# Shaping a minibinder for a halobacterial output domain

The target is a halobacterial output domain-containing protein from Haloarculaceae.

Target sequence: MVDEPSSDDESPKRSLIKREVEPAEDEANFRVLETIADVEGVDVTALPPLYERIDHILDHLFDTPPAPEAQVVITFSYYGYRVRVDQEGHIELTRLNGAPESWNGQS

Starting binder: SNYRTGTMRFLIPADPNGGKGYLILDISYQRPEEYFPEAEEIMEEAKEILEEALEDPEKKEEKREEYQELIDEHPELKSLLIFLWDVVEDLQ

In silico complex, binder last:
């Protein structure tokens, strides 16, 4: 009996990182920065501030959200990531540059 | 419900001091089923008004009045339309 089919180790899966943020006051921009800092392995103070206009838009999304049926998603680029934030407080990060698997042109 | 997804794209200067380039901001949304075939036209009209208000701040009050008429005509989209106006306000 050939049990144990070859188990595959997880190749790098860094294209999608999901976080959930409790919608509250003015904390969404900090949560975005925290999420990126965690992925980068740095302190949040090492990151540039989030753009002021984006911060204000995030505040509107959570303070006076559209009806839930609108399912609004805000998407922007920051620090090499595509950031998606929805009105339920989910944050998704996608690296804008893929893994350097073609670093030497060979697999 | 049967919804259609729409997206509005805005360009924001990325760094006023040191850089060139723009941040792309996309706002994606669903349109309720009550306006199935016509919701695209309504959101396109909204988009045109929003873009004109962004491009010409001196027309903003006039465009706000036009936008309010659109909201009044389509109350099922009211909360979404108001949010999009607030985005334009924040971008200015």
């Amino acid at each position: 009996m050939v049990d144990e089919p070859s188990s595959d180790d997880e190749s790098p899966k860094r294209s999608l990182i999901k976080r959930e943020v409790e919608p509250a006051e003015d904390e969404a921009n900090f949560r975005v920065l925290e999420t990126i800092a965690d992925v980068e392995g740095v302190d949040v103070t090492a990151l540039p501030p989030l753009y002021e206009r984006i911060d204000h838009i995030l505040d509107h999304l959570f303070d006076t959200p559209p009806a839930p049926e609108a399912q609004v998603v805000i998407t922007f680029s920051y620090y090499g990531y595509r950031v998606r934030v929805d009105q339920e407080g989910h944050i998704e990060l996608t690296r804008l540059n893929g893994a350097p698997e073609s670093w030497n042109g060979q697999s | 419900s049967n919804y259609r997804t729409g997206t509005m794209r805005f360009l924001i200067p990325a760094d006023p001091n040191g850089g060139k380039g723009y941040l792309i901001l996309d706002i994606s949304y669903q349109r309720p089923e009550e306006y199935f075939p016509e919701a695209e036209e309504i959101m396109e009209e909204a988009k045109e008004i929003l873009e004109e208000a962004l491009e010409d701040p001196e027309k903003k009050e006039e465009k706000r009045e036009e936008y309010q008429e659109l909201i009044d005509e389509h109350p099922e989209l009211k909360s979404l339309l108001i949010f999009l106006w607030d985005v334009v306000e924040d971008l200015q």

Nothing here is measured at the bench: all structures and effects on binding are a model's predictions.

## The pairing strand and its surroundings

Q: Binder Leu25 sits in the second strand against target Ile54, and Asp86 in the third helix against target His60. What does L25F+D86S do?

A: The modelled interface deteriorates. Phe25 meets target Ile57, Ile74 and Phe76 instead, while Ser86 keeps the histidine contact. Either the bulkier ring or the lost charge could be responsible.

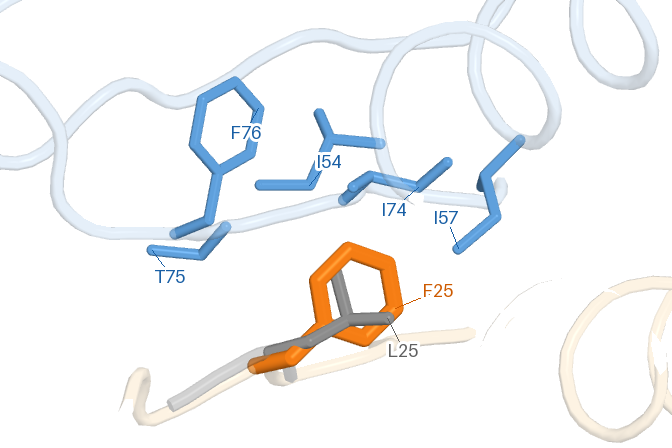
L25F by target Ile54, Ile57, Ile74 and Phe76, with the old side chain gray, the new orange and the target blue. Dashes in these pictures mark polar contacts in a single prediction; the description keeps to bonds found in a majority of the models.

Q: Binder Ile27 grazes target Val72 and Val73. How does changing it together with Leu25, in L25S+I27L, fare?

A: It underperforms badly in silico. Leu27 grazes the same residues, but Ser25 gives up target Ile54 and only brushes Thr75. Serine may be too small and polar here.

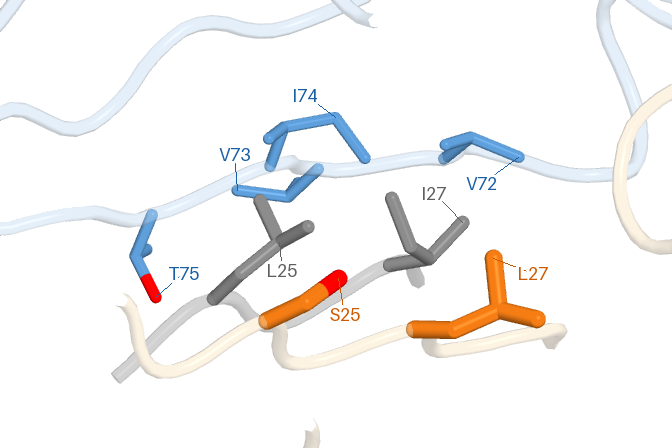
L25S+I27L by target Val72 through Thr75, with the old binder overlaid on the new pose.

Q: The binder's terminal Gln92 skims target Arg53. What about I27V+Q92F, which changes two lightly engaged residues?

A: The prediction holds level, and neither change is kept. Val27 reaches target Ile74 and the Phe92 backbone hydrogen-bonds to Arg53, but the helix loses some packing on target Ile57, perhaps cancelling the gains.

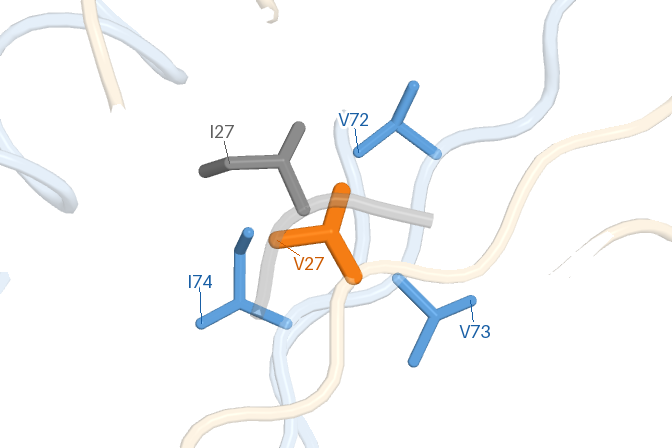
I27V by target Val72, Val73 and Ile74.

Q: Binder Tyr3, in the first strand, has no steady target contact, and loop residue Ala14 brushes target Tyr51. Does Y3F+A14Y matter?

A: It roughly ties with the starting design, which remains the running best. Tyr14 rests against target Tyr51 without evident benefit, and Phe3 stays unengaged.

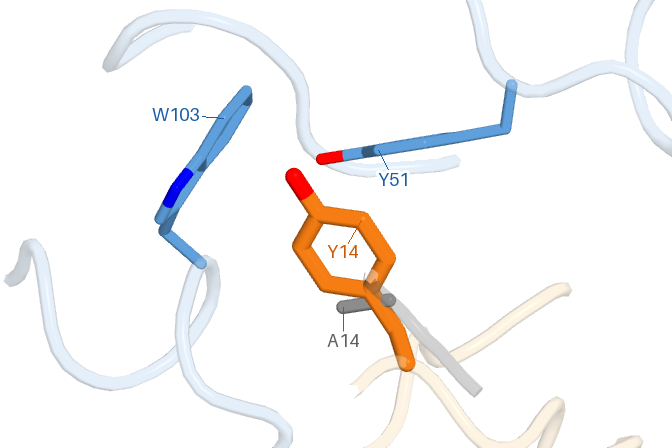
A14Y by target Tyr51 and Trp103.

Q: What if L25F+I27M replaces the leucine on target Ile54 and the isoleucine near target Val72 and Val73?

A: This variant underperforms in silico. Phe25 lies against target Ile57 and Ile74, and Met27 hardly reaches Val73. Both Phe25 variants abandon target Ile54, suggesting that the ring fits less well than leucine.

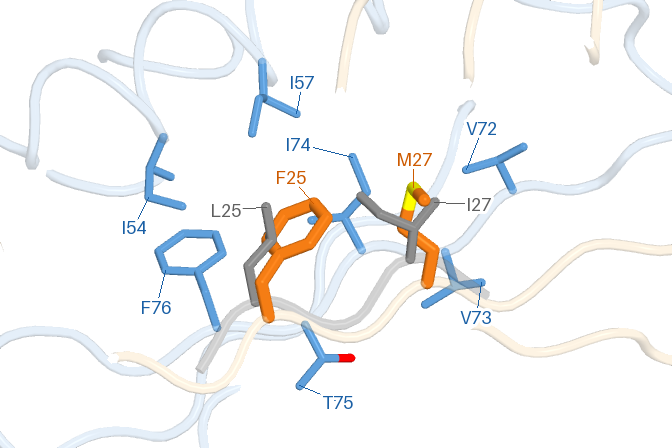
L25F+I27M by target Ile54, Ile57, Val73 and Ile74.

## The third helix and its neighbours

Q: Binder Leu80 touches target Ala70, while Phe83 nestles among target His60, Leu61, Pro66 and Val72. What follows from L80M+F83L?

A: The modelled interface deteriorates. Met80 finds target Val72, but Leu83 retains only His60. A smaller side chain probably underfills this largely hydrophobic pocket.

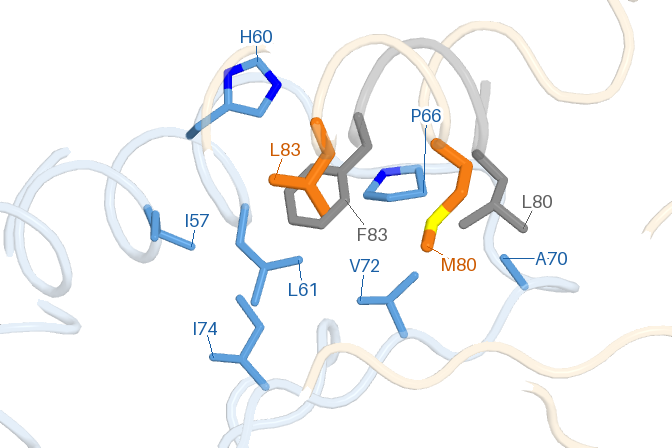
L80M+F83L by target His60, Leu61, Pro66, Ala70 and Val72.

Q: Binder strand residue Leu23 contacts target Tyr51, Ile54 and Ser77. In the helix, Asp90 lies on target His56 and Ile57 and hydrogen-bonds to His60. How does L23V+D90I compare?

A: It outperforms in silico and becomes the running best. Val23 keeps only target Tyr51, while Ile90 spreads across Arg53, His56, Ile57 and His60. Binder Asp86 takes over the hydrogen bond. Isoleucine plausibly covers this patch without the cost of partly burying a charge, though Val23 may contribute too.

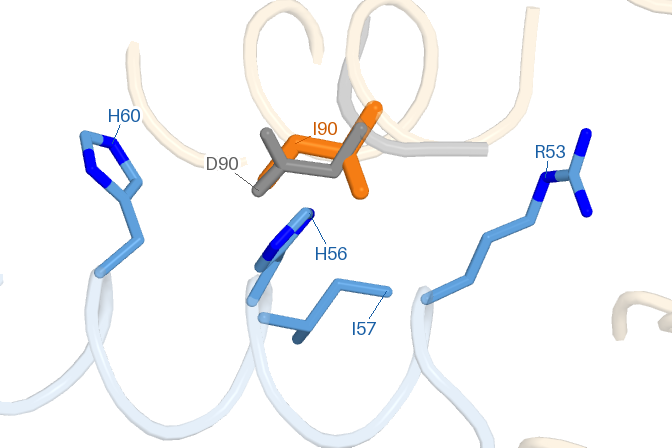
D90I by target Arg53, His56, Ile57 and His60.

Q: Binder loop residue Asn17 has no steady partner. Leu91 touches target Arg53 and Ile57, its backbone bonding to the arginine. What does N17D+L91V bring?

A: The prediction scarcely moves, so the running best stands. Asp17 remains unengaged, and Val91 loses the packing but keeps the bond, hinting that this packing is dispensable.

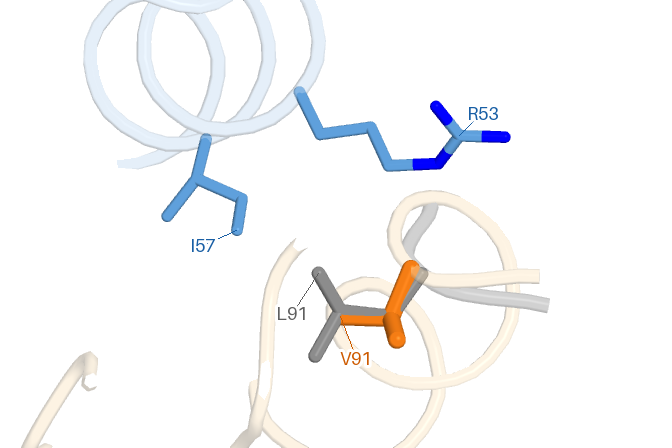
L91V by target Arg53 and Ile57.

Q: Binder Leu25 now only skims target Ile57 and Ile74 through Phe76, while Leu80 still meets Ala70. What happens with L25H+L80N?

A: The polar pair underperforms in silico. His25 contacts target Ile54, and Asn80 meets Pro66 and bonds to the Ala67 backbone. The binder shifts, however, and its Ser79 loses hold of that same target loop, which may outweigh the gains.

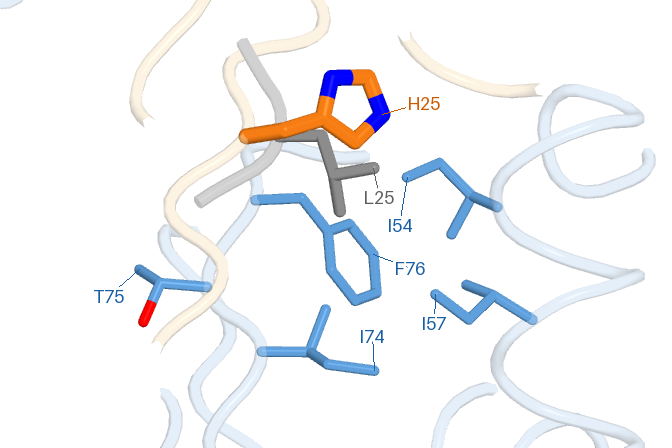
L25H by target Ile54, Ile57, Ile74 and Phe76.

Q: Binder strand residue Gln30 pairs with the backbone of target Ala70, and also touches and hydrogen-bonds to Gln71. How does Q30Y+F83I, which also replaces the pocket's phenylalanine, perform?

A: The modelled interface deteriorates sharply. Tyr30 keeps the pairing but loses the bond to target Gln71, and Ile83 holds only Leu61 and Pro66. As with Leu83, an underfilled pocket is a likely contributor.

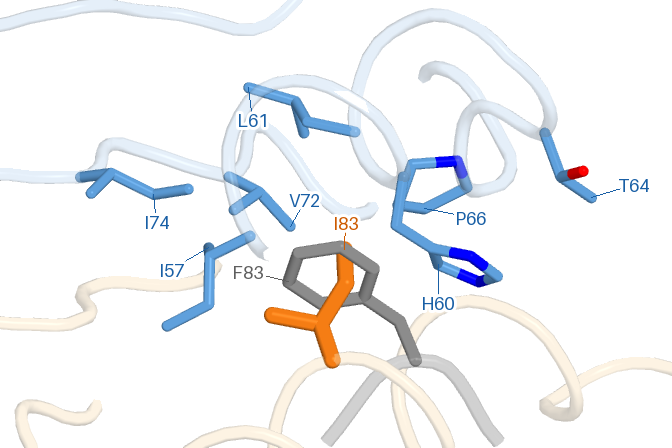
F83I by target His60, Leu61, Pro66 and Val72.

Q: Binder Ser28 pairs with the backbone of target Val73. Ser79 sits against target Pro66 and Ala67, bonding to the latter's backbone. What is the effect of S28I+S79H?

A: In silico, it underperforms the running best. Ile28 preserves the pairing, but His79 keeps only target Pro66. Serine's small hydroxyl may suit this loop better than a ring.

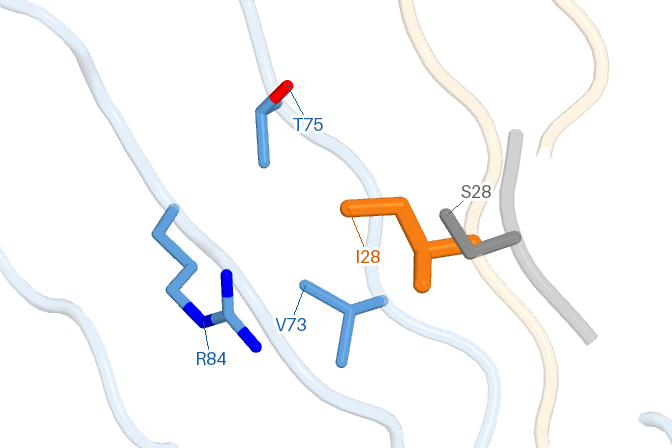
S28I by target Val73, Thr75 and Arg84.

Q: Binder Phe83 contacts target His60, Leu61, Pro66 and Val72, and Leu91 contacts Arg53 and Ile57. Where does F83W+L91M lead?

A: The modelled interface improves, and both changes carry forward. Trp83 keeps the pocket contacts, adds target Pro65 and Ile74, and hydrogen-bonds to the Thr64 backbone. Met91 retains just the backbone bond to target Arg53. Tryptophan's larger ring and NH donor offer the likeliest explanation, although the change is not tested alone.

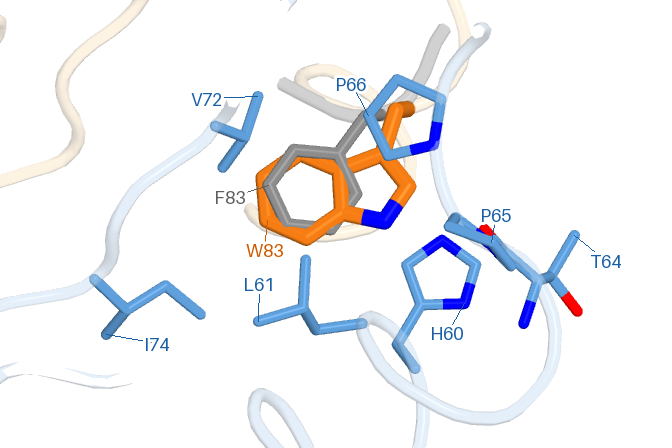
F83W by target His60, Leu61, Thr64, Pro65 and Ile74, with the old binder overlaid on the new pose.

## The sheet and the helix ends

Q: In the binder's sheet, Ile12 leans on target Arg53 and Ile24 grazes Thr75 through Ser77. What comes of I12V+I24T?

A: The variant underperforms in silico. Val12 adds target Ile54 and Thr24 grazes as before, so the contacts do not explain the result.

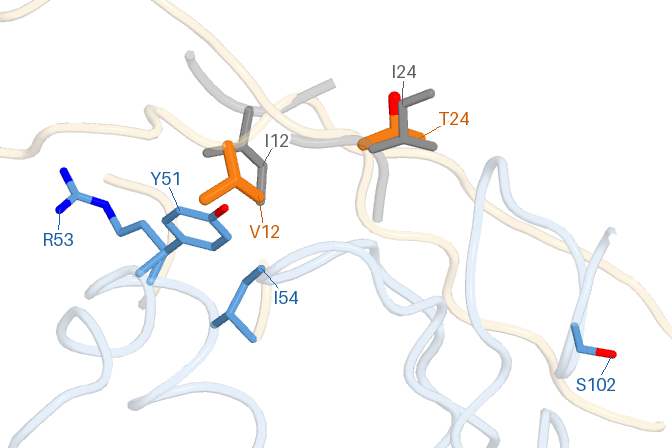
I12V+I24T by target Tyr51, Arg53, Ile54 and Ser102.

Q: Binder loop residue Gly18 makes no lasting contact. What if it changes alongside the lightly touching Ile24, in G18N+I24P?

A: The computed result is essentially unchanged, and neither change is adopted. Asn18 remains unengaged and Pro24 still skims the target. Proline often disrupts strands but appears tolerated here.

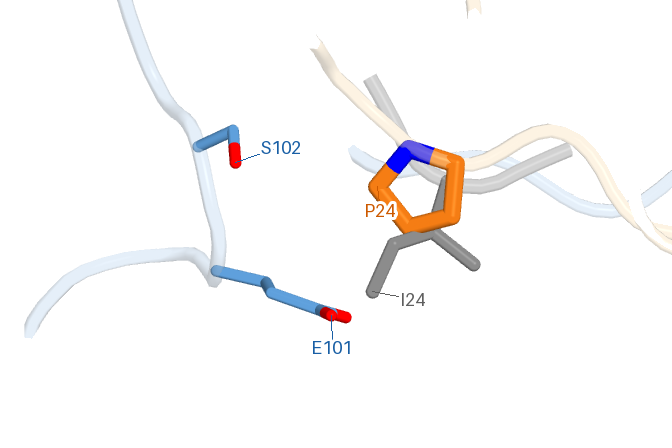
I24P by target Glu101 and Ser102.

Q: Binder Tyr29 brushes target Ala70 and Gln71, and the Met91 backbone bonds to Arg53. How does Y29F+M91V turn out?

A: The modelled interface deteriorates. Phe29 settles on target Ala70 and Val91 on Arg53 and Ile57, but the binder shifts. Its Asp26, Ser28 and Gln30 lose their backbone pairing, which a new bond from Ile24 to target Thr75 probably cannot replace.

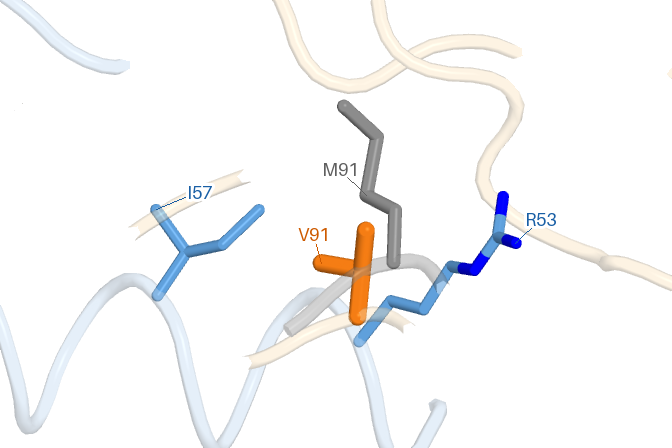
M91V by target Arg53 and Ile57.

Q: With binder Gln30 paired to target Ala70 and resting on Gln71, and Met91 bonded to Arg53, what does Q30N+M91V do?

A: It underperforms in silico. Both backbone bonds survive, but the shorter Asn30 no longer lies against target Gln71. That loss may matter, though Val91 could share the blame.

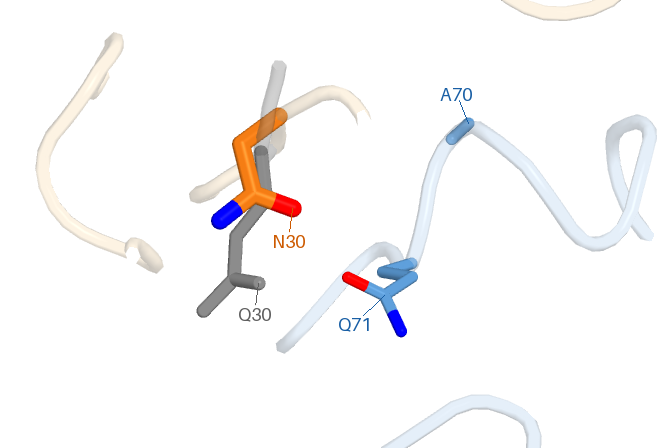
Q30N by target Ala70 and Gln71.

Q: Binder Ile27 skims target Val72 and Val73, while Ser79 touches and hydrogen-bonds to Ala67. What about I27L+S79I?

A: Here the modelled interface deteriorates greatly. Leu27 stays peripheral, and Ile79 meets target Pro66 with no hydroxyl to offer. The binder shifts, separating its Trp83 from target Ile74 and its Val87 from target Ile57, and breaking the Asp86 bond to target His60. Ser79 may therefore help position the whole helix, although Leu27 also appears in an earlier large setback.

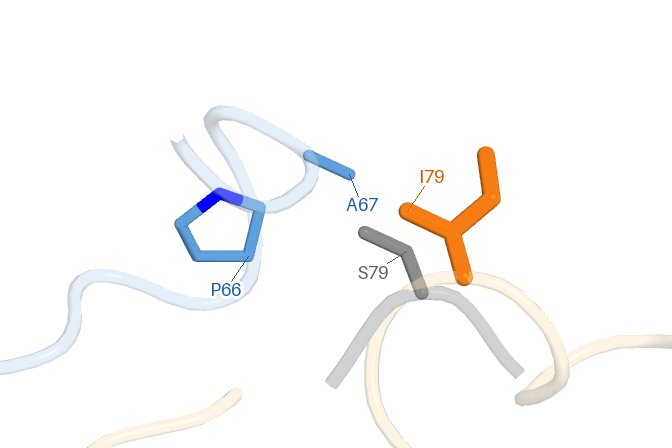
S79I by target Pro66 and Ala67.

Q: Binder Gln30 engages target Ala70 and Gln71, and Ile90 covers His56, Ile57 and His60. How does Q30G+I90L fare?

A: This pair underperforms in silico. Leu90 covers the same patch, while Gly30 keeps the backbone bond but loses target Gln71. Lost packing and a more flexible strand are plausible causes.

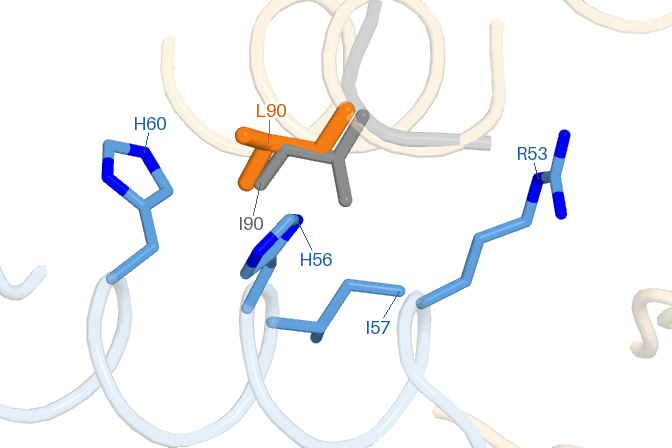
I90L by target Arg53, His56, Ile57 and His60.

## The whole interface

The best design overall carries L23V+F83W+D90I+L91M. It outperforms the start in silico, with a confidently predicted interface.

Final binder: SNYRTGTMRFLIPADPNGGKGYVILDISYQRPEEYFPEAEEIMEEAKEILEEALEDPEKKEEKREEYQELIDEHPELKSLLIWLWDVVEIMQ

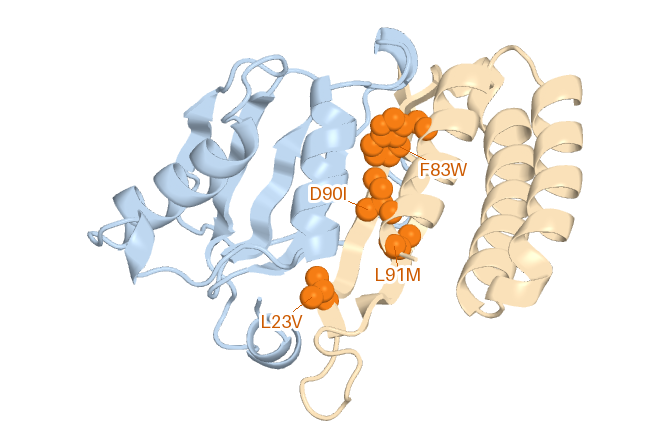
The final complex, with the target pale blue, the binder pale orange and side chains that differ from the start as orange spheres.

Because the changes come in pairs, preferences at single positions are inferences. The predictions favor a binder strand whose Asp26, Ser28 and Gln30 pair through their backbones with target Thr75, Val73 and Ala70. Along that strand, they favor leucine at 25 against target Ile54 and glutamine at 30 to reach target Gln71.

On the binder's helix, they favor tryptophan at 83 to fill the pocket around target Leu61 and bond to Thr64, and isoleucine at 90 over target His56, Ile57 and His60. Binder Asp86 supplies a hydrogen bond to target His60, while a small hydroxyl at 79 and leucine at 80 hold target Ala67 and Ala70. Binder position 91 seems to contribute mainly through its backbone.

The predictions disfavor binders with aromatic or polar replacements at 25, shorter residues at 30, bulky ones at 79 or smaller aliphatic ones at 83, and any added packing that comes at the expense of the strand pairing.